Mutations of an antibody Fv against mannose-6-phosphate isomerase

The target was a bacterial protein annotated as mannose-6-phosphate isomerase. The site lay mainly on surface loops rich in proline and glycine, bordered by polar and charged side chains and a few strand residues.

Target sequence: MDRVEREARPWGGFEVLHEEAGFKVKRIEITPGERISLQLHRHRSEHWFVVLGEGLAITGNQETSVSPGASLDIGRNVKHRIENTGQCPLVFIEVQFGEVLDEGDLVRLEDDYGRAT

Starting Fv: VH: EVQLVESGGGLVQPGGSLRLSCAASGFTETHYTDNWVRQAPGKGLEWVSWISKSGIRSYYADSVKGRFTISRDNAKNSLSLQMNSLRDEDTAVYYCARSIYSSLSYGMSVWGQGTTVTVSS VL: DIQMTQSPSSVSASVGDRVTITCRASQGINNFLAWYQQKPGKAPKFLIYAASNLQSGVPSRFSGSGSGTDFTLTISSLQPEDFATYYCLQMYGRTYTFGGGTKVEIK

All structures were predicted by computer, and all outcomes were calculated from the modelled interfaces rather than measured. Each variant was compared with the baseline, the best design at that point. Numbering is sequential along each chain. Antibody residues are marked heavy or light, and all others belong to the target.

(1) Light Gly93His changed a CDR-L3 residue whose backbone hydrogen-bonded to target Gln87. Compared with the baseline, it was predicted to preserve affinity, and it was not retained. Histidine made the same bond, which needs no particular side chain, although light Tyr96 lost its own hydrogen bond to Gln87.

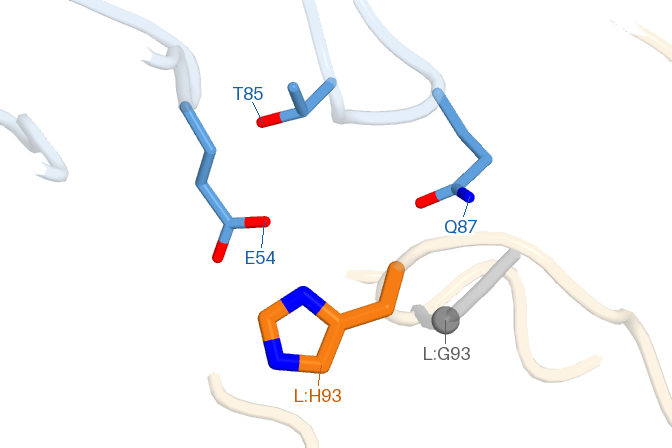
Light Gly93His with target Glu54, Thr85 and Gln87, showing the old residue in gray, the new one in orange and the target in blue. These views use one predicted model apiece and draw its polar contacts as dashes; the text goes by what most predictions agree on, which may be fewer bonds.

(2) Heavy Arg57Gln was combined with light Met91Asp. The CDR-H2 arginine had rested against target Gly33 and formed a salt bridge with Glu83, close to the like-charged Arg35, while the CDR-L3 methionine had grazed Gln87. The pair left the predicted hold on the target looser and was dropped. The variant could not be placed reliably on the target, and the loss could not be assigned to either mutation.

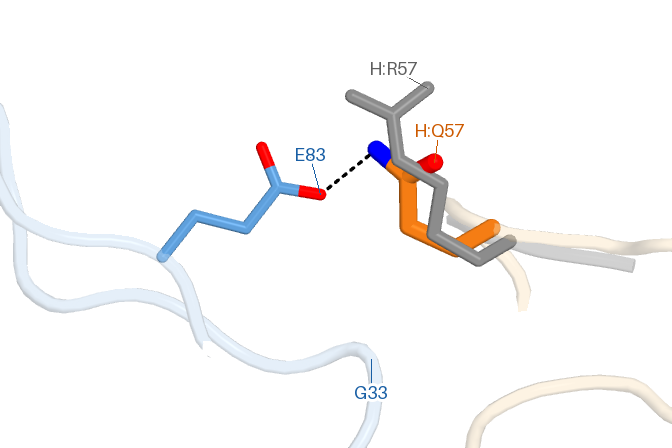
Heavy Arg57Gln with target Gly33 and Glu83.

(3) Heavy Arg57Asp reversed the charge beside target Gly33 and Glu83, and light Arg94Leu replaced a CDR-L3 residue in slight contact with Thr85 and Gln87. Their computed effect was to weaken the interaction greatly, and both were discarded. The binding geometry was uncertain. Repulsion between the aspartate and Glu83 may have contributed, as may the loss of light Arg94.

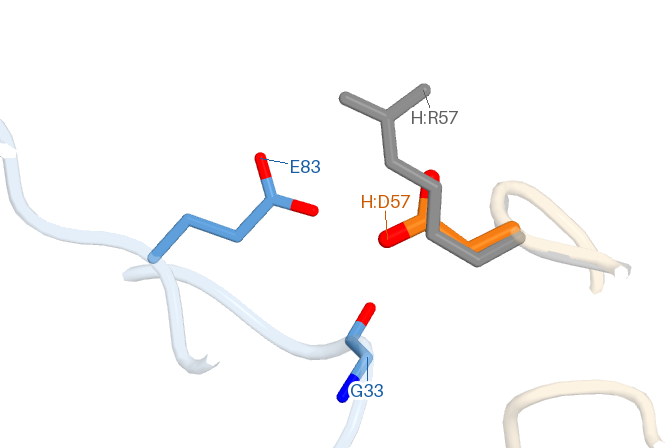
Heavy Arg57Asp with target Gly33 and Glu83.

(4) Heavy Tyr101Asn removed a CDR-H3 ring that lay against target Thr31, Pro32 and Pro89. It was predicted to reduce affinity, so tyrosine stayed. No dependable model of the complex emerged, but aromatic rings fit well against prolines, and a small amide probably could not cover the same surface.

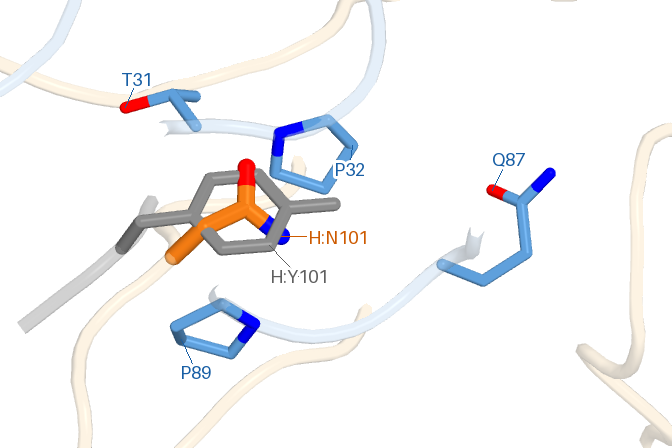
Heavy Tyr101Asn, superimposed on the baseline pose, with target Thr31, Pro32, Gln87 and Pro89.

(5) Heavy Ser103Tyr enlarged a CDR-H3 residue that only skirted target Glu29 and Pro89. It left the modelled hold as it was and was not kept. The tyrosine made marginal contact with Arg27 and Glu29, and light Tyr96 lost its hydrogen bond to Gln87. The added ring apparently found no surface to settle against.

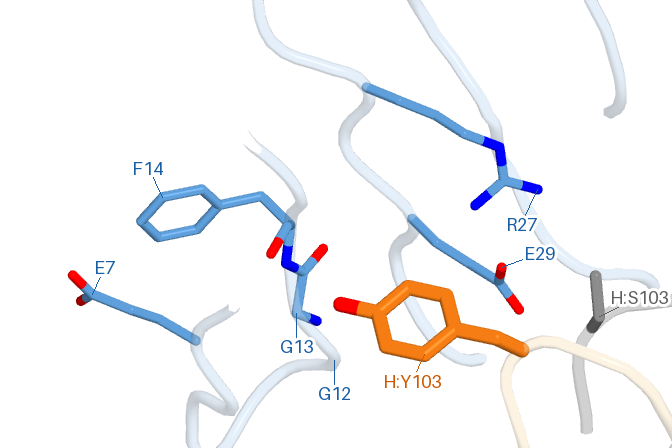
Heavy Ser103Tyr with target Glu7, Gly12, Gly13, Phe14, Arg27 and Glu29.

(6) Light Met91Glu replaced the methionine at the margin of target Gln87. Its predicted effect was to strengthen the interaction, and the variant became the baseline. Glutamate touched Gln87 just as lightly, so the contacts did not explain the gain. A polar residue may have suited the surroundings of the glutamine better than a hydrophobic one.

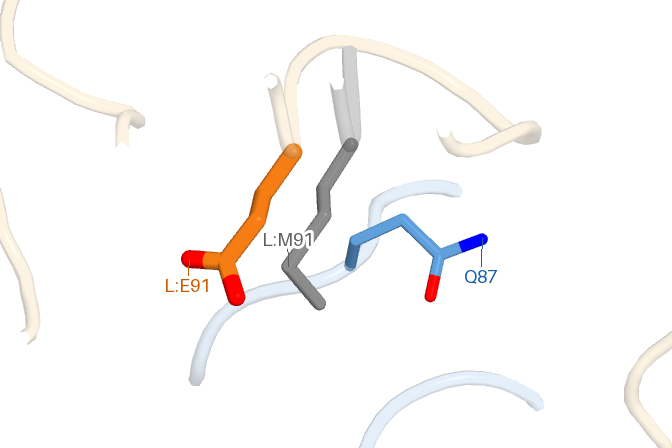
Light Met91Glu with target Gln87.

(7) Light Gln55Ala, at a CDR-L2 position without persistent target contact, was paired with light Glu91Ser, where glutamate had brushed Gln87. Together they were predicted to preserve affinity, and the baseline stood. The serine sat against Gln87. Unless the two mutations offset each other, negative charge was probably unnecessary at light position 91.

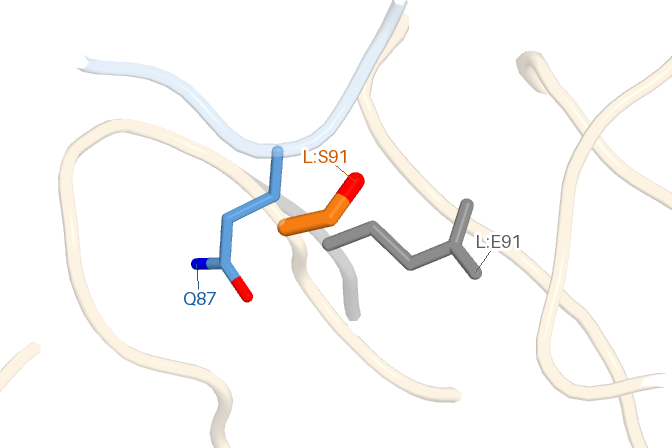
Light Glu91Ser with target Gln87.

(8) Heavy Thr33Arg changed a CDR-H1 residue that just reached target Pro32. It left the computed hold far looser and was rejected. The Fv had no well-defined placement on the target. A long, charged side chain may have been hard to accommodate beside the proline, which heavy Trp50 and Tyr101 already covered.

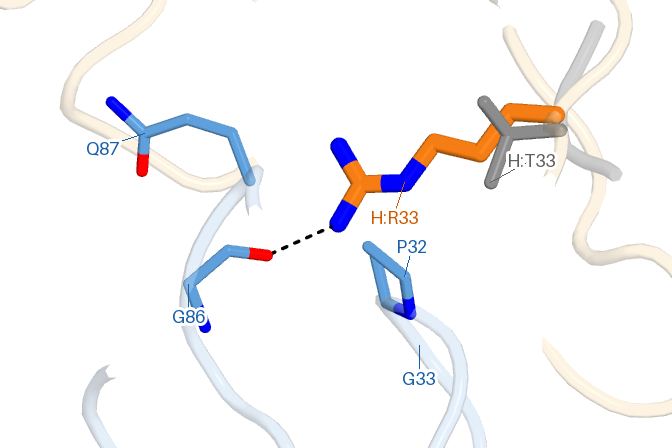
Heavy Thr33Arg with target Pro32, Gly33, Gly86 and Gln87.

(9) Heavy Arg57Leu and light Arg94Gln removed two arginines, the first contacting target Gly33 and Glu83 and the second bordering Thr85 and Gln87. The predicted result was a much weaker interaction, and neither was retained. New contacts could not be assigned with confidence. Leucine offers no polar partner to Glu83, but this variant, like variant 3, also lacked light Arg94, so either position could have been responsible.

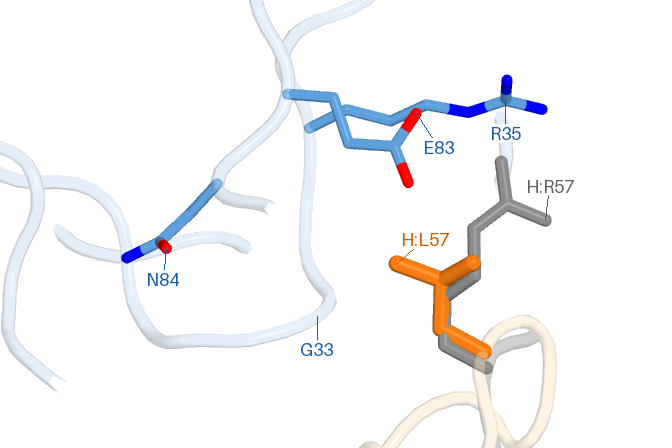
Heavy Arg57Leu with target Gly33, Arg35, Glu83 and Asn84.

(10) Heavy Lys53Arg altered a CDR-H2 residue whose backbone hydrogen-bonded to target Glu34. Relative to the baseline, it was expected to preserve affinity, and lysine stayed. Arginine kept that bond and added one to the backbone of Pro10. The addition apparently brought little, perhaps because ordering a flexible side chain carries a cost.

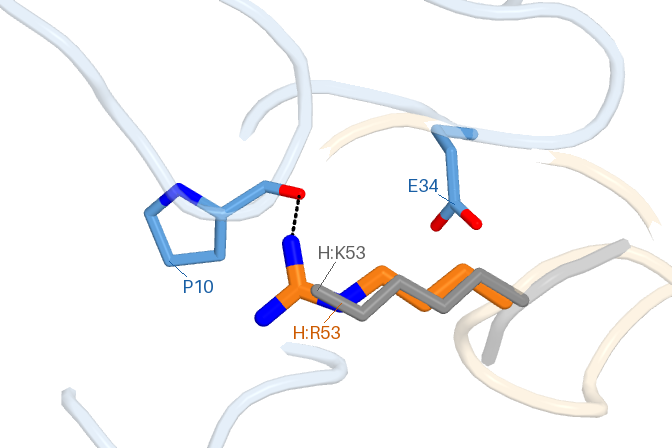
Heavy Lys53Arg with target Pro10 and Glu34.

(11) Light Tyr92Arg and light Tyr96Glu replaced two CDR-L3 tyrosines. The first had scarcely reached target Glu54, and the second had lain against Gln87 and hydrogen-bonded to it. The pair left the predicted hold tighter, and both entered the baseline. The arginine formed a salt bridge with Glu54, while the glutamate still contacted Gln87 but without the hydrogen bond. Heavy Tyr106 and light Glu91 also closed against Gln87. The new charge pair and the snugger fit were plausible causes, although neither mutation was tested alone.

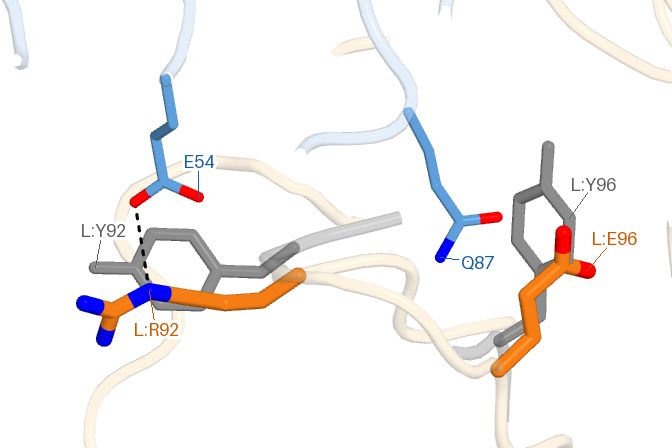
Light Tyr92Arg and Tyr96Glu with target Glu54 and Gln87.

(12) Heavy Lys53Arg was repeated on the new baseline, where the lysine backbone still bonded to target Glu34. In the prediction it left the interaction alone, and it was not adopted. Only the bond to Glu34 appeared this time, suggesting that this position contributed mainly through its backbone.

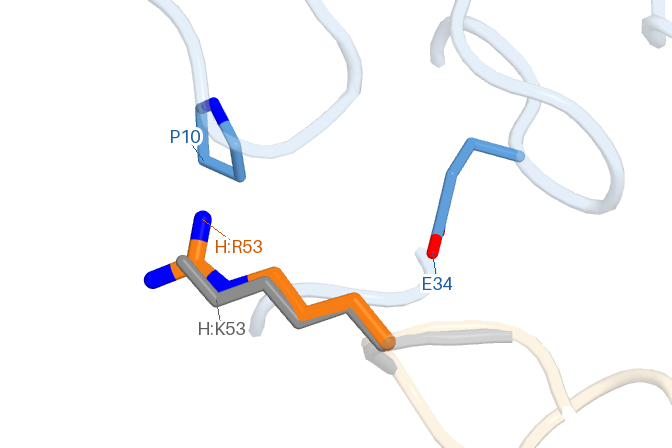
Heavy Lys53Arg with target Pro10 and Glu34.

(13) Heavy Ser54Asp was combined with heavy Leu104Thr. The CDR-H2 serine had hydrogen-bonded to target Glu34 through both backbone and hydroxyl, and the CDR-H3 leucine had rested on Leu52. The pair was predicted to reduce affinity sharply and was discarded. No reliable binding mode was obtained. Replacing a hydrogen-bond donor with a carboxylate beside Glu34 was a likely cause, though reduced hydrophobic contact with Leu52 could also have mattered.

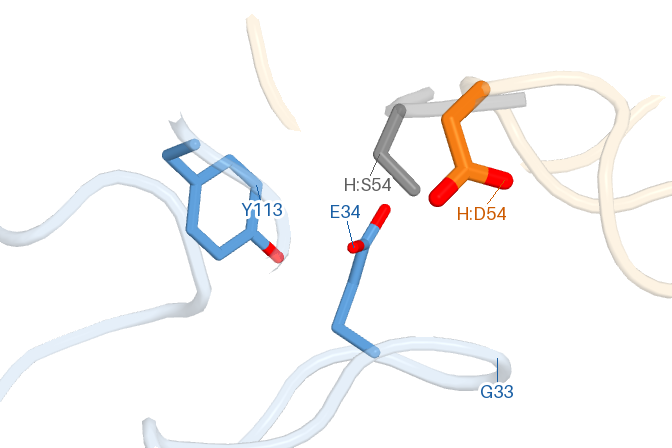
Heavy Ser54Asp with target Gly33, Glu34 and Tyr113.

(14) Heavy Arg57Asn, made alone, replaced the arginine that met target Gly33 and paired with Glu83 near Arg35. It left the modelled hold unchanged, and arginine remained in the baseline. Asparagine stayed against Gly33 and hydrogen-bonded to its backbone and to Glu83, while heavy Leu104 gained contact with Pro89. These contacts, with relief from repulsion by Arg35, may have offset the lost salt bridge.

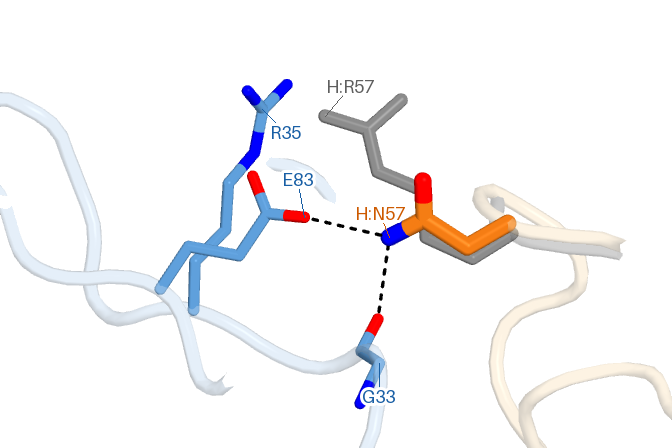
Heavy Arg57Asn with target Gly33, Arg35 and Glu83.

(15) Heavy Arg57Ser put a still shorter side chain where arginine had contacted target Gly33 and Glu83. The computed strength of the interaction was about the same, and the baseline stood. Serine touched Gly33 and bonded to its backbone without engaging Glu83. The salt bridge therefore seemed dispensable in this background, at least when a small polar residue took over.

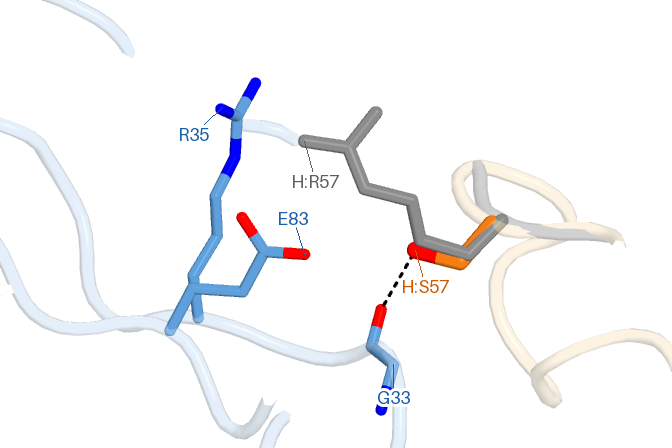
Heavy Arg57Ser with target Gly33, Arg35 and Glu83.

(16) Heavy Tyr32Trp and light Arg94Trp changed residues with only glancing contacts, the CDR-H1 tyrosine to target Thr31 and the arginine to Thr85 and Gln87. They were predicted to reduce affinity greatly and were rejected. Heavy Trp32 remained at the edge of Thr31. Light Trp94 spread across Pro32, Gly33, Asn84, Thr85 and Gly86, hydrogen-bonding to the Thr85 backbone and, through its own backbone, to Gln87. However, heavy Tyr101 lost its bond to the Gln87 backbone and its contact with Cys88, and light Glu91 lost its backbone bond to Gln87. The light-chain indole may have gained contacts at the expense of more useful ones, although its effect was not isolated.

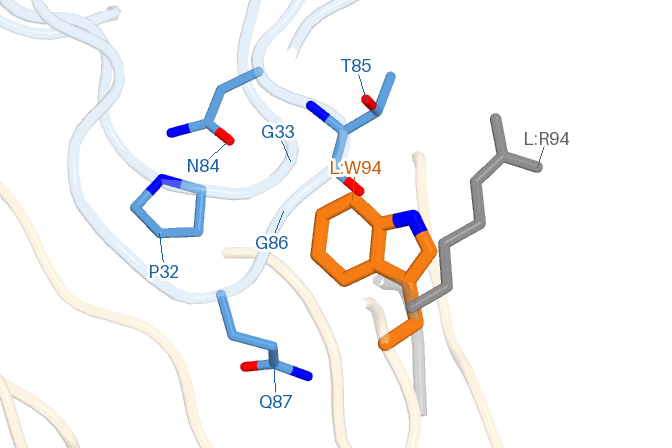
Light Arg94Trp with target Pro32, Gly33, Asn84, Thr85, Gly86 and Gln87.

(17) Light Glu96Ser shortened a side chain that had leaned on target Gln87 without a hydrogen bond. It left the predicted hold tighter and was carried forward. Serine hydrogen-bonded to Gln87, and heavy Leu104 gained contact with Pro89. A small hydroxyl group probably restored the kind of bond the original tyrosine had made, without the cost of holding a carboxylate in the interface.

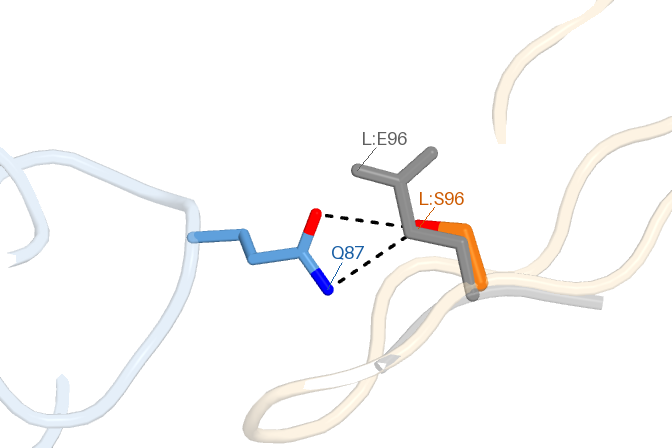
Light Glu96Ser with target Gln87.

Variant 17 was the best design overall. It differed from the start by light Met91Glu, Tyr92Arg and Tyr96Ser, all in CDR-L3. Its predicted binding was far better than that of the starting Fv, and its interface was modelled with confidence.

Final Fv: VH: EVQLVESGGGLVQPGGSLRLSCAASGFTETHYTDNWVRQAPGKGLEWVSWISKSGIRSYYADSVKGRFTISRDNAKNSLSLQMNSLRDEDTAVYYCARSIYSSLSYGMSVWGQGTTVTVSS VL: DIQMTQSPSSVSASVGDRVTITCRASQGINNFLAWYQQKPGKAPKFLIYAASNLQSGVPSRFSGSGSGTDFTLTISSLQPEDFATYYCLQERGRTSTFGGGTKVEIK

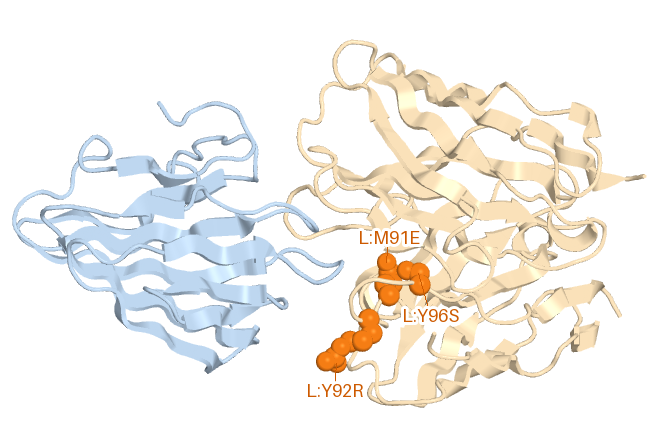
The final complex, with the target in pale blue, the Fv in pale orange and the side chains that differ from the start as orange spheres.

The predictions favored a binder that surrounded target Gln87 with hydrogen-bonding partners, here the backbones of light Glu91, Gly93 and Thr95 and the hydroxyl of light Ser96. Serine was preferred to glutamate at light position 96. Light position 91 favored glutamate over methionine, with serine apparently comparable. A positive side chain at light position 92 complemented target Glu54, although its benefit was seen only in a double mutant.

On the heavy chain, the models favored an aromatic ring at position 101, against target Pro32 and Pro89. Heavy Trp50 and Tyr106 and light Phe32 added aromatic contacts, and heavy His31 bonded to the backbones of Arg9 and Gly12, though none of these was varied. Target Glu34 was met by the backbones of heavy Lys53 and Ser54 and by the latter's hydroxyl. Heavy position 53 accepted lysine or arginine, and heavy position 57 accepted arginine, asparagine or serine.

The predictions argued against a small amide at heavy position 101 and a long, charged residue at heavy position 33. Less directly, since the evidence came from paired mutations, they disfavored acids facing target Glu34 or Glu83 and the replacement of light Arg94. Added contacts alone did not reliably improve predicted binding, particularly when existing bonds to Gln87 were lost.